# Editing a minibinder against a putative phage-associated protein

The starting design was a 65-residue, four-helix minibinder modelled against a putative phage-associated protein from Bacillota.

Target sequence: MYKAKEIARWFLIRNYAEEQQDSEIEEMTNLKIQKLLYYAQGVHLAIEDYPLFSDNIVAWKHGPVVVDVYYEYKENGGNGIKYIPEPYDEGIYKKLVEDKENIDMLEFVYKEFGQYTAWKLRNMTHNEKPWKETEQGQIINNELIKEFFRNEIVEV

Starting design: VTKEEAKGLTLEEAVAAMDADPDPWKEELEREREADEGGAPRVLRRRRKLHALADRSPYKAKHRP

The predicted pose of the binder on its target:
């Protein structure tokens, strides 16, 4: 089981790789990472029946958020995150390589949901039961996320 | 509160601090909303087939003909 920061770092690295191949690709933002984390957790819960990461997802005014990741990138505000390679990135990648199914799932999430703007993803989450049925500021129940994704987002 | 200050907070306290700060994503959201002009698409949530994942799911792989 991962920490959400590890998955967030993977999305950042993945987007950076695409930036290097296509100048039209925008930098990843804190807000967009939050939405990708939510969809990654939901897809994993629906398929594997247990969480991808141990962190709680909270219902916030801008949709589901992971608080530790919010603060990790708070200095960026709403701006693009400048990726600077770190030694620990290799450790994250090695951990994920041992779990090929999770890499394929993360790649799916990145391609399927990463095509949308953070604004669009936020609005999508506002129309989904997990966020709508959770009181603002409270933890979104993983069972609620799993059931919603199984019914509406993925075919298991 | 800063990243370092947040380390000492409970989840509830950290969320309250997030609510107390100026909206960090307001301008990003406004810019992206404007860029997505042409009217908001009618959002019809659709089930997405995770074809690659379904084929490689432990449940599916054990049951595939």
């Amino acid at each position: 089981m991962y920490k959400a920061k590890e998955i967030a770092r993977w999305f950042l690295i993945r987007n950076y790789a695409e930036e290097q191949q296509d100048s039209e690709i925008e930098e990843m933002t804190n807000l967009k990472i939050q939405k990708l984390l939510y969809y990654a957790q939901g897809v994993h819960l629906a398929i594997e029946d247990y969480p991808l990461f141990s962190d709680n997802i909270v219902a916030w005014k801008h949709g589901p958020v992971v608080v530790d990741v919010y603060y990790e990138y708070k200095e960026n505000g709403g701006n693009g995150i400048k990726y600077i390679p770190e030694p620990y990135d290799e450790g994250i990648y090695k951990k994920l390589v041992e779990d090929k199914e999770n890499i394929d799932m993360l790649e799916f999430v990145y391609k399927e949901f990463g095509q949308y703007t953070a604004w669009k993803l936020r609005n999508m989450t506002h129309n989904e039961k997990p966020w709508k049925e959770t009181e603002q500021g409270q933890i979104i129940n993983n069972e609620l996320i799993k059931e919603f994704f199984r019914n509406e987002i993925v075919e298991v | 509160v800063t990243k370092e200050e947040a380390k000492g907070l409970t989840l509830e306290e950290a969320v309250a601090a997030m609510d107390a700060d100026p909206d960090p994503w307001k301008e990003e959201l406004e810019r992206e909303r404007e860029a997505d002009e042409g009217g908001a698409p009618r959002v019809l949530r659709r089930r997405r087939k995770l074809h690659a994942l379904a084929d490689r799911s432990p449940y599916k792989a054990k049951h595939r003909p």

Binder helices 1 and 2 lay along a target surface containing Trp60, Val67, Tyr70 and Tyr71. In the next loop, binder Trp25 settled among target residues including Leu31, Trp60 and His62. Helix 3 ran past target Thr117 and Trp119, and helix 4 reached target Phe108. All structures were computed, and every binding outcome came from a prediction about the interface rather than a measurement.

## Step 1. T2M/R33V

The T2M/R33V change was predicted to hurt binding severely. Binder Thr2, in the opening loop, had only grazed target Tyr71, while Arg33 in helix 3 had rested on target Trp119. Valine may have been too short to replace that contact, but the variant could not be placed reliably on the target, and the cause remained uncertain. The starting design was retained.

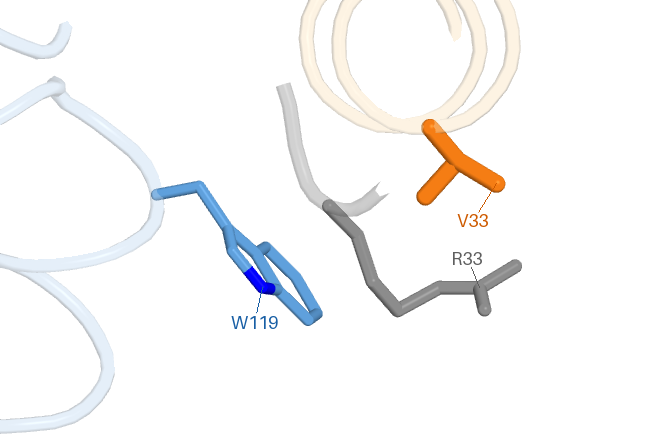
R33V beside target Trp119, with the old side chain in gray, the new one in orange and the target in blue. Here and below, any dashes link polar atoms that lie close in one sampled model; the description keeps to bonds found in a majority of the models.

## Step 2. E28Q

The E28Q variant was predicted to associate more readily than the running best. In helix 3, glutamine preserved the glutamate's hydrogen bond to target Thr29 and its packing against Thr29 and Leu31, and it also reached target Gly78 as the pose shifted. A neutral amide probably suited these uncharged neighbours better than a carboxylate, which is costly to shield from water. The edit was carried forward.

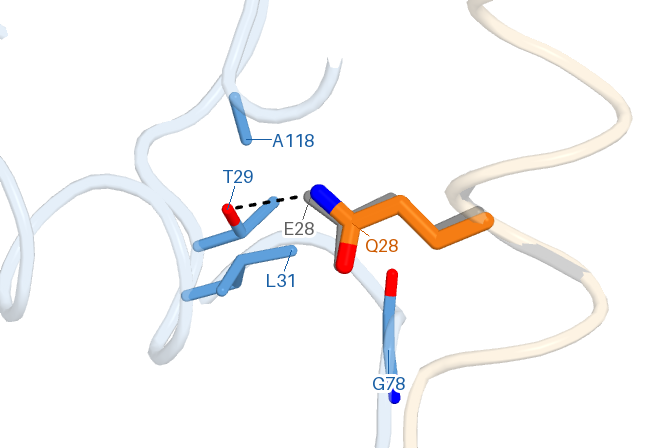
E28Q with target Thr29, Leu31, Gly78 and Ala118.

## Step 3. A40D/Y59F

Judged against the running best, A40D/Y59F conferred greatly improved predicted binding. Binder loop position 40 made no lasting target contact in either form. In the binder's tail, Tyr59 had skimmed target Glu48 and Glu101, whereas Phe59 lay against target Ile47, Glu101, Asp104, Met105 and Phe108.

The pose also moved, bringing binder Glu37 onto target Trp119 and binder Arg45 into a salt bridge with target Asp22. The gain may have come from this broader rearrangement, and neither edit could be credited alone. Both were carried forward.

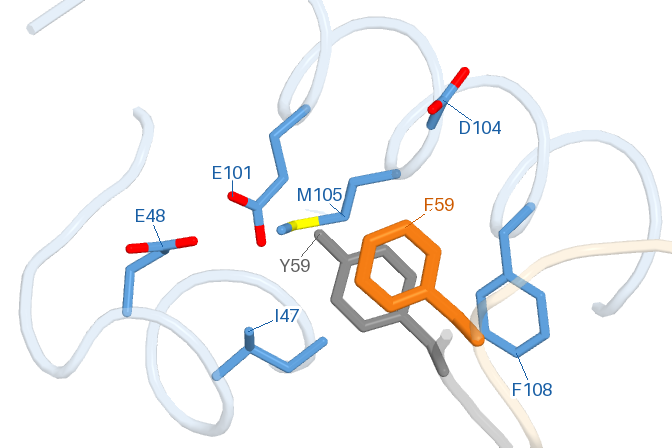
Y59F with target Ile47, Glu48, Glu101, Asp104, Met105 and Phe108.

## Step 4. R33G/D36I

The R33G/D36I change hurt modelled binding. In helix 3, Arg33 and Asp36 had both leaned on target Trp119, and Asp36 had hydrogen-bonded to target Thr117. Gly33 scarcely reached the tryptophan, and Ile36 held no stable contact. These losses, perhaps together with glycine's tendency to loosen a helix, offered a plausible explanation. The pair was dropped.

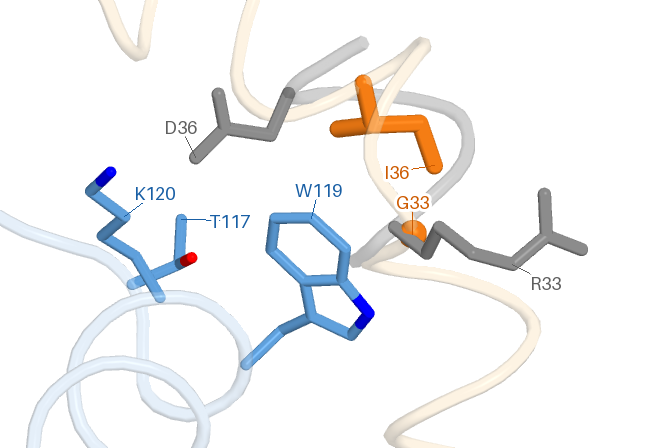
R33G/D36I with target Thr117, Trp119 and Lys120.

## Step 5. H51Q

The H51Q variant was expected to associate about as readily as the running best. His51 in helix 4 had lain at the fringe of target Lys111 and Gln115, and the new glutamine formed a hydrogen bond to the latter. That bond may merely have replaced one with water, leaving little net benefit. The edit was not kept.

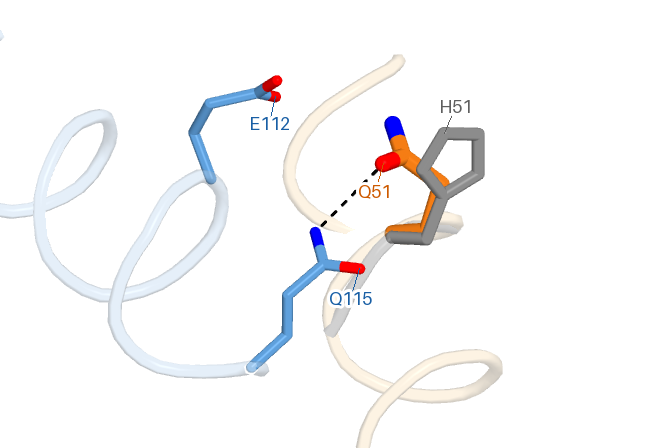
H51Q with target Glu112 and Gln115.

## Step 6. L50N

Relative to the running best, L50N conferred sharply diminished predicted binding. Leu50 in helix 4 had rested against target Lys111 and Gln115. Asparagine retained both neighbours and added a hydrogen bond to the lysine's backbone. The site appeared to favor a nonpolar group against the carbon stretches of those side chains, and asparagine may also have weakened the helix. Leucine stayed.

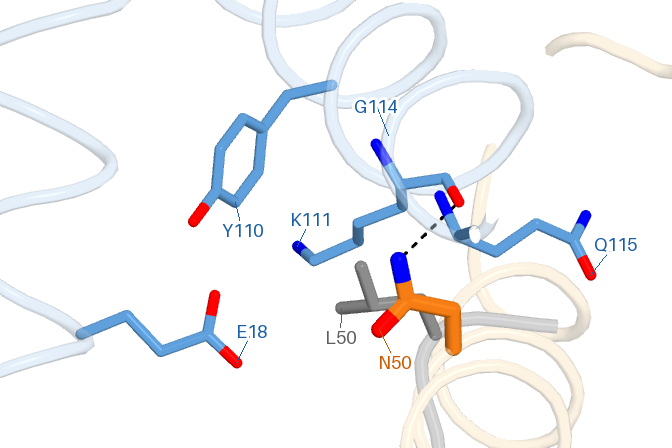
L50N with target Glu18, Tyr110, Lys111, Gly114 and Gln115.

## Step 7. R46P/K62R

The R46P/K62R change was computed to hurt binding greatly. Arg46 in helix 4 had formed a salt bridge with target Glu18 and hydrogen bonds to target Asn15 and Tyr110, none of which proline retained. In the tail, Lys62 had run along target Asn151 to Glu155, pairing backbones with Ile153, whereas Arg62 made only glancing contacts.

The pose shifted, and binder Arg45 lost its salt bridge to target Asp22. Proline may have distorted the helix, but its effect could not be separated from that of K62R. Both edits were discarded.

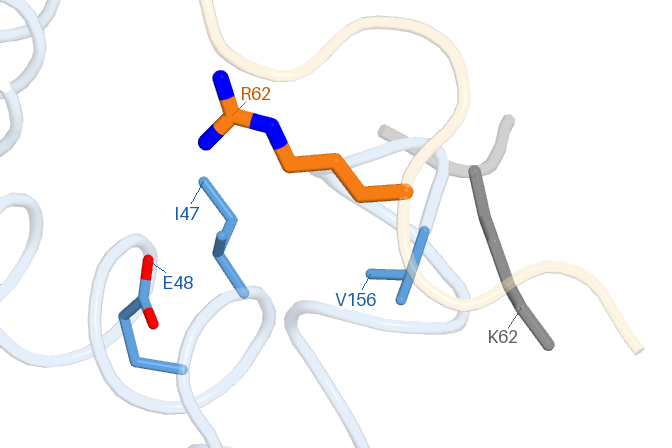
K62R with target Ile47, Glu48 and Val156, the old binder laid onto the new pose.

## Step 8. E32K

The E32K variant was modelled as associating about as readily as the running best. Glu32 in helix 3 had accepted hydrogen bonds from the backbone of target Ala118 and Trp119. Lysine gave these up, stayed against target Thr117 and formed a salt bridge with target Glu26. One polar interaction apparently compensated for the other. The running best was unchanged.

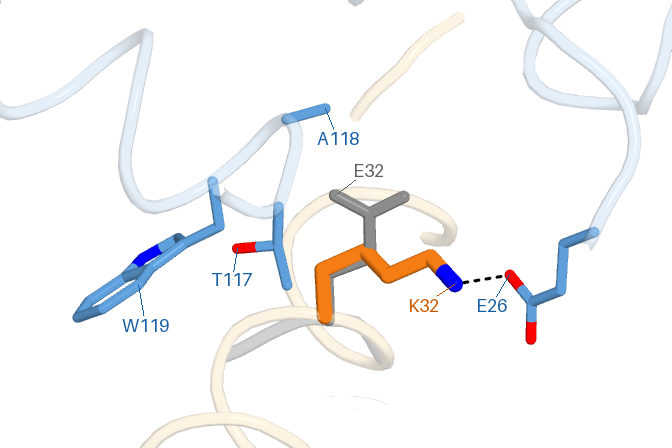
E32K with target Glu26, Thr117, Ala118 and Trp119.

## Step 9. A54M

Compared with the running best, A54M conferred much weaker predicted binding. Ala54 in helix 4 had sat against target Lys111 and Glu112. Methionine additionally reached target Phe108, while binder Ser57 lost its contact with that ring. The larger side chain may have crowded a close fit, although the contacts alone did not explain so large a loss. Alanine was retained.

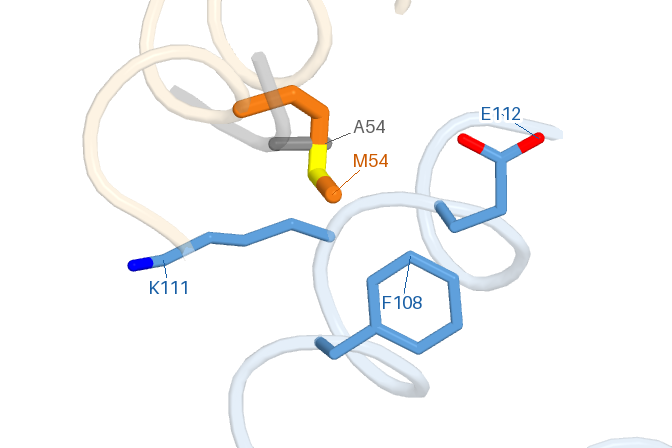
A54M with target Phe108, Lys111 and Glu112.

## Step 10. A6Y/F59I

The A6Y/F59I change was roughly neutral for predicted binding. In helix 1, Tyr6 kept alanine's contact with target Tyr71, extended to target Val67 and hydrogen-bonded to target Asp68. Binder Ile59 held the hydrophobic target residues Ile47, Met105 and Phe108 but lost Glu101 and Asp104. The edits may each have been tolerated or may have cancelled out. Neither was kept.

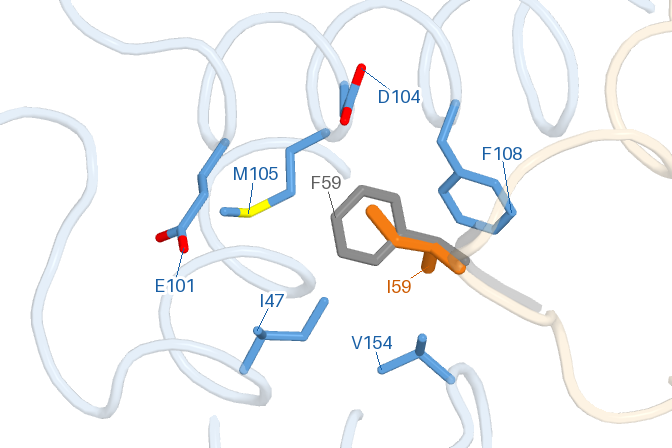
F59I with target Ile47, Glu101, Asp104, Met105, Phe108 and Val154.

## Step 11. M18Y/W25L

The M18Y/W25L variant was predicted to associate less readily than the running best. In helix 2, Tyr18 kept methionine's contacts with target Trp60 and Tyr70 but lost Val67 and Tyr71. Binder Leu25 touched only Leu31 and His62 of the target pocket that tryptophan had occupied, and the hydrogen bond to the backbone of target Gly77 disappeared. Poorer filling at either site could have been responsible. The pair was rejected.

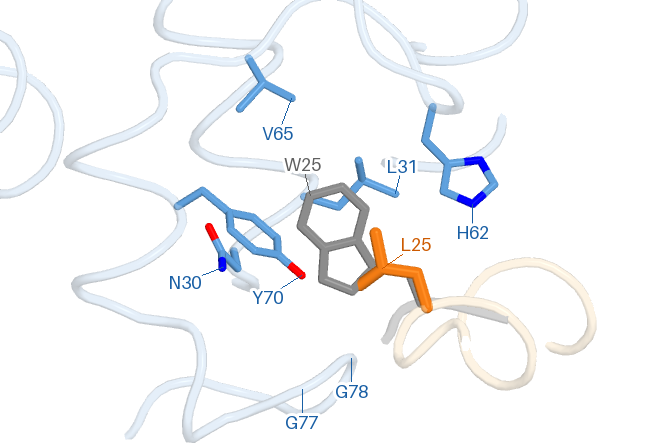
W25L with target Asn30, Leu31, His62, Val65, Tyr70, Gly77 and Gly78.

## Step 12. A17V/K49G

Judged against the running best, A17V/K49G conferred greatly diminished computed binding. Position 17 in helix 2 only brushed target Tyr71 before and after. In helix 4, glycine removed the salt bridges from Lys49 to target Glu18 and Asp22, and binder Lys3 also let go of target Tyr71 and Glu72. Lost charge pairing and a less stable helix were likely contributors, though A17V could not be excluded. Neither edit was retained.

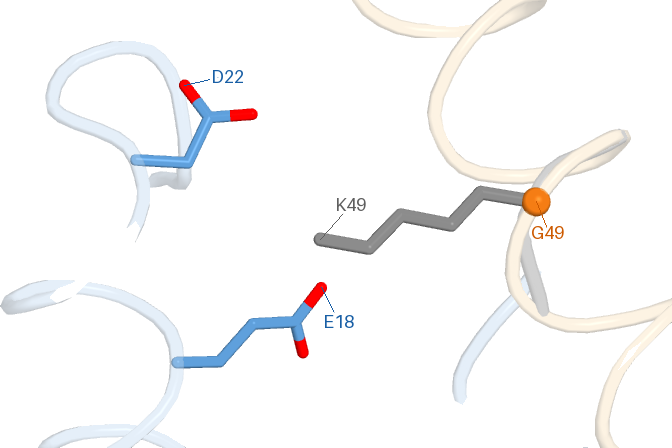
K49G with target Glu18 and Asp22.

## Step 13. E32S/R64V

The E32S/R64V change was expected to hurt binding. In helix 3, Ser32 still hydrogen-bonded to the backbone of target Trp119 but lacked glutamate's contacts with target Thr117 and Ala118. Tail position 64 was peripheral in both forms. Elsewhere, binder Pro24 lost its backbone bond to target Gly78, and binder Glu37 left target Trp119. Several small losses may have added up, and both edits were dropped.

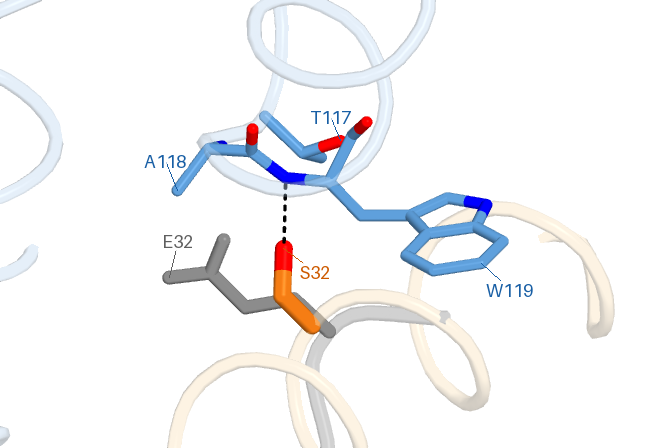
E32S with target Thr117, Ala118 and Trp119.

## Step 14. D21E/H51R

The D21E/H51R variant was computed to associate more readily than the running best. In the loop after helix 2, Glu21 maintained aspartate's salt bridge with target Lys74. In helix 4, where histidine had made little contact, Arg51 lay against target Gln115 and hydrogen-bonded to both Gln115 and Tyr116. Arginine's reach and multiple donor groups could explain the gain, but H51R was not tested alone. Both edits were carried forward.

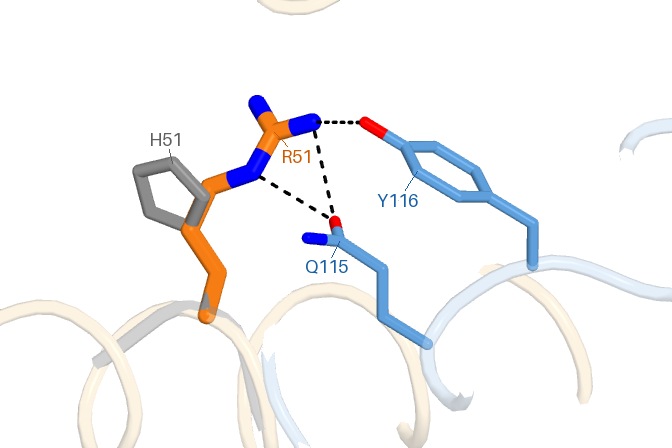
H51R with target Gln115 and Tyr116.

## Step 15. D23E/Q28E

Set against the running best, D23E/Q28E conferred diminished predicted binding. Binder loop residue Asp23 had hydrogen-bonded to target His62, whereas the longer Glu23 paired with target Lys61 instead. Binder Glu28 kept glutamine's contacts but restored the charge removed in step 2. The result agreed with a preference for the neutral amide, although D23E may also have contributed. The pair was not adopted.

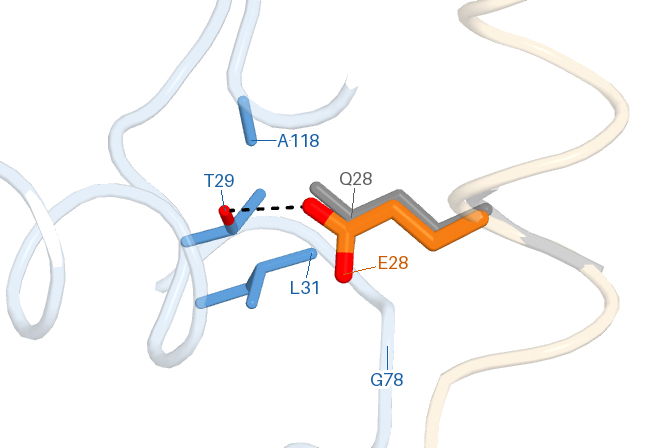
Q28E with target Thr29, Leu31, Gly78 and Ala118.

## Step 16. F59Y

The F59Y change was essentially neutral for modelled binding. Tyrosine in the tail met the same target residues as phenylalanine: Ile47, Asp104, Met105 and Phe108. The hydroxyl thus seemed tolerated in this pose, which cautioned against attributing the gain in step 3 to its removal alone. Phenylalanine stayed.

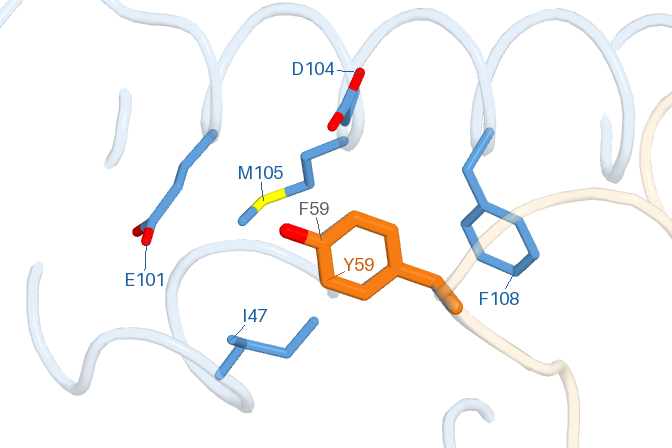
F59Y with target Ile47, Glu101, Asp104, Met105 and Phe108.

## Step 17. P24G

The P24G variant was predicted to associate less readily than the running best. Binder Pro24 had pressed against target Trp60 and Tyr70 and shared a backbone hydrogen bond with target Gly78. Glycine only skirted target Gly77 and Gly78. Binder Pro22 took over the aromatic contacts, while binder Val1 came away from the target. The rigid ring at position 24 had probably helped hold the loop in register, and it was retained.

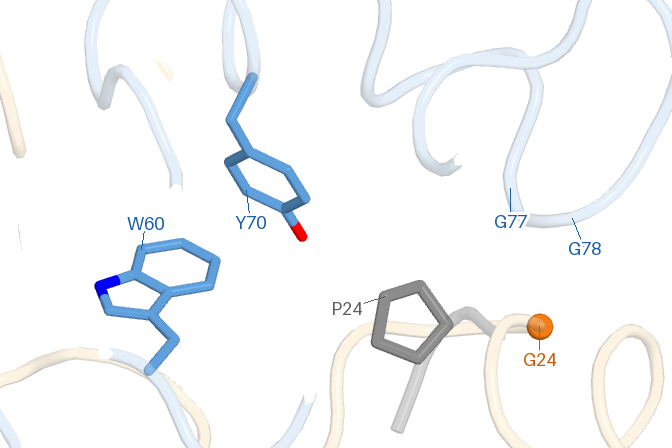
P24G with target Trp60, Tyr70, Gly77 and Gly78.

## The final design

The best design overall came from step 14 and carried D21E/E28Q/A40D/H51R/Y59F. Its predicted binding was far better than that of the starting design, and its interface was modelled with confidence.

Final design: VTKEEAKGLTLEEAVAAMDAEPDPWKEQLEREREADEGGDPRVLRRRRKLRALADRSPFKAKHRP

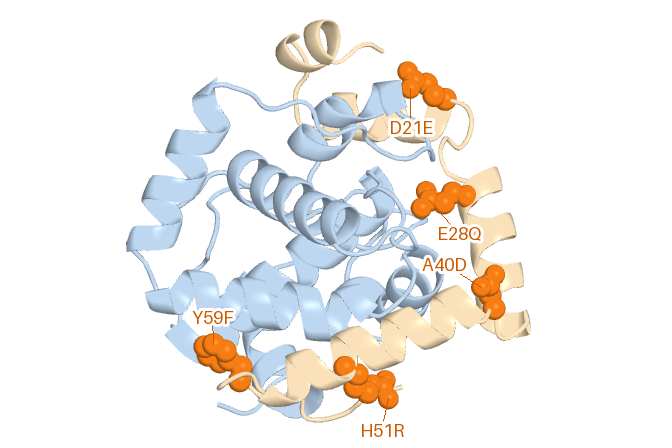
The final complex, with the target in pale blue, the binder in pale orange and the side chains that differ from the start as orange spheres.

## What this target wants from a binder

Around target Trp60 and Tyr70, the predictions favored a flexible hydrophobic side chain at binder position 18, a rigid proline at 24 and a large aromatic at 25, with a neutral amide at 28 beside target Thr29 and Leu31. Along target Thr117 and Trp119, they favored keeping binder Arg33 and Asp36. Of these positions, only 24 and 28 were tested singly.

On helix 4, the preferred arrangement placed positive Arg46 and Lys49 against the acidic target patch around Glu18, nonpolar Leu50 and small Ala54 against target Lys111, and the long donor Arg51 toward target Gln115 and Tyr116. In the tail, it placed a hydrophobic group at 59 against target Ile47, Met105 and Phe108, and Lys62 along the target's C-terminal segment. Support for these charged residues came from paired edits. Binder position 59 tolerated tyrosine, and position 32 tolerated lysine.

The predictions disfavored asparagine at binder position 50, methionine at 54, glycine at 24, and variants that put glycine or proline into the contacting helices. Added hydrogen bonds or bulk did not reliably improve predicted binding, which appeared to depend more on close fit, matched charges and a preserved backbone shape.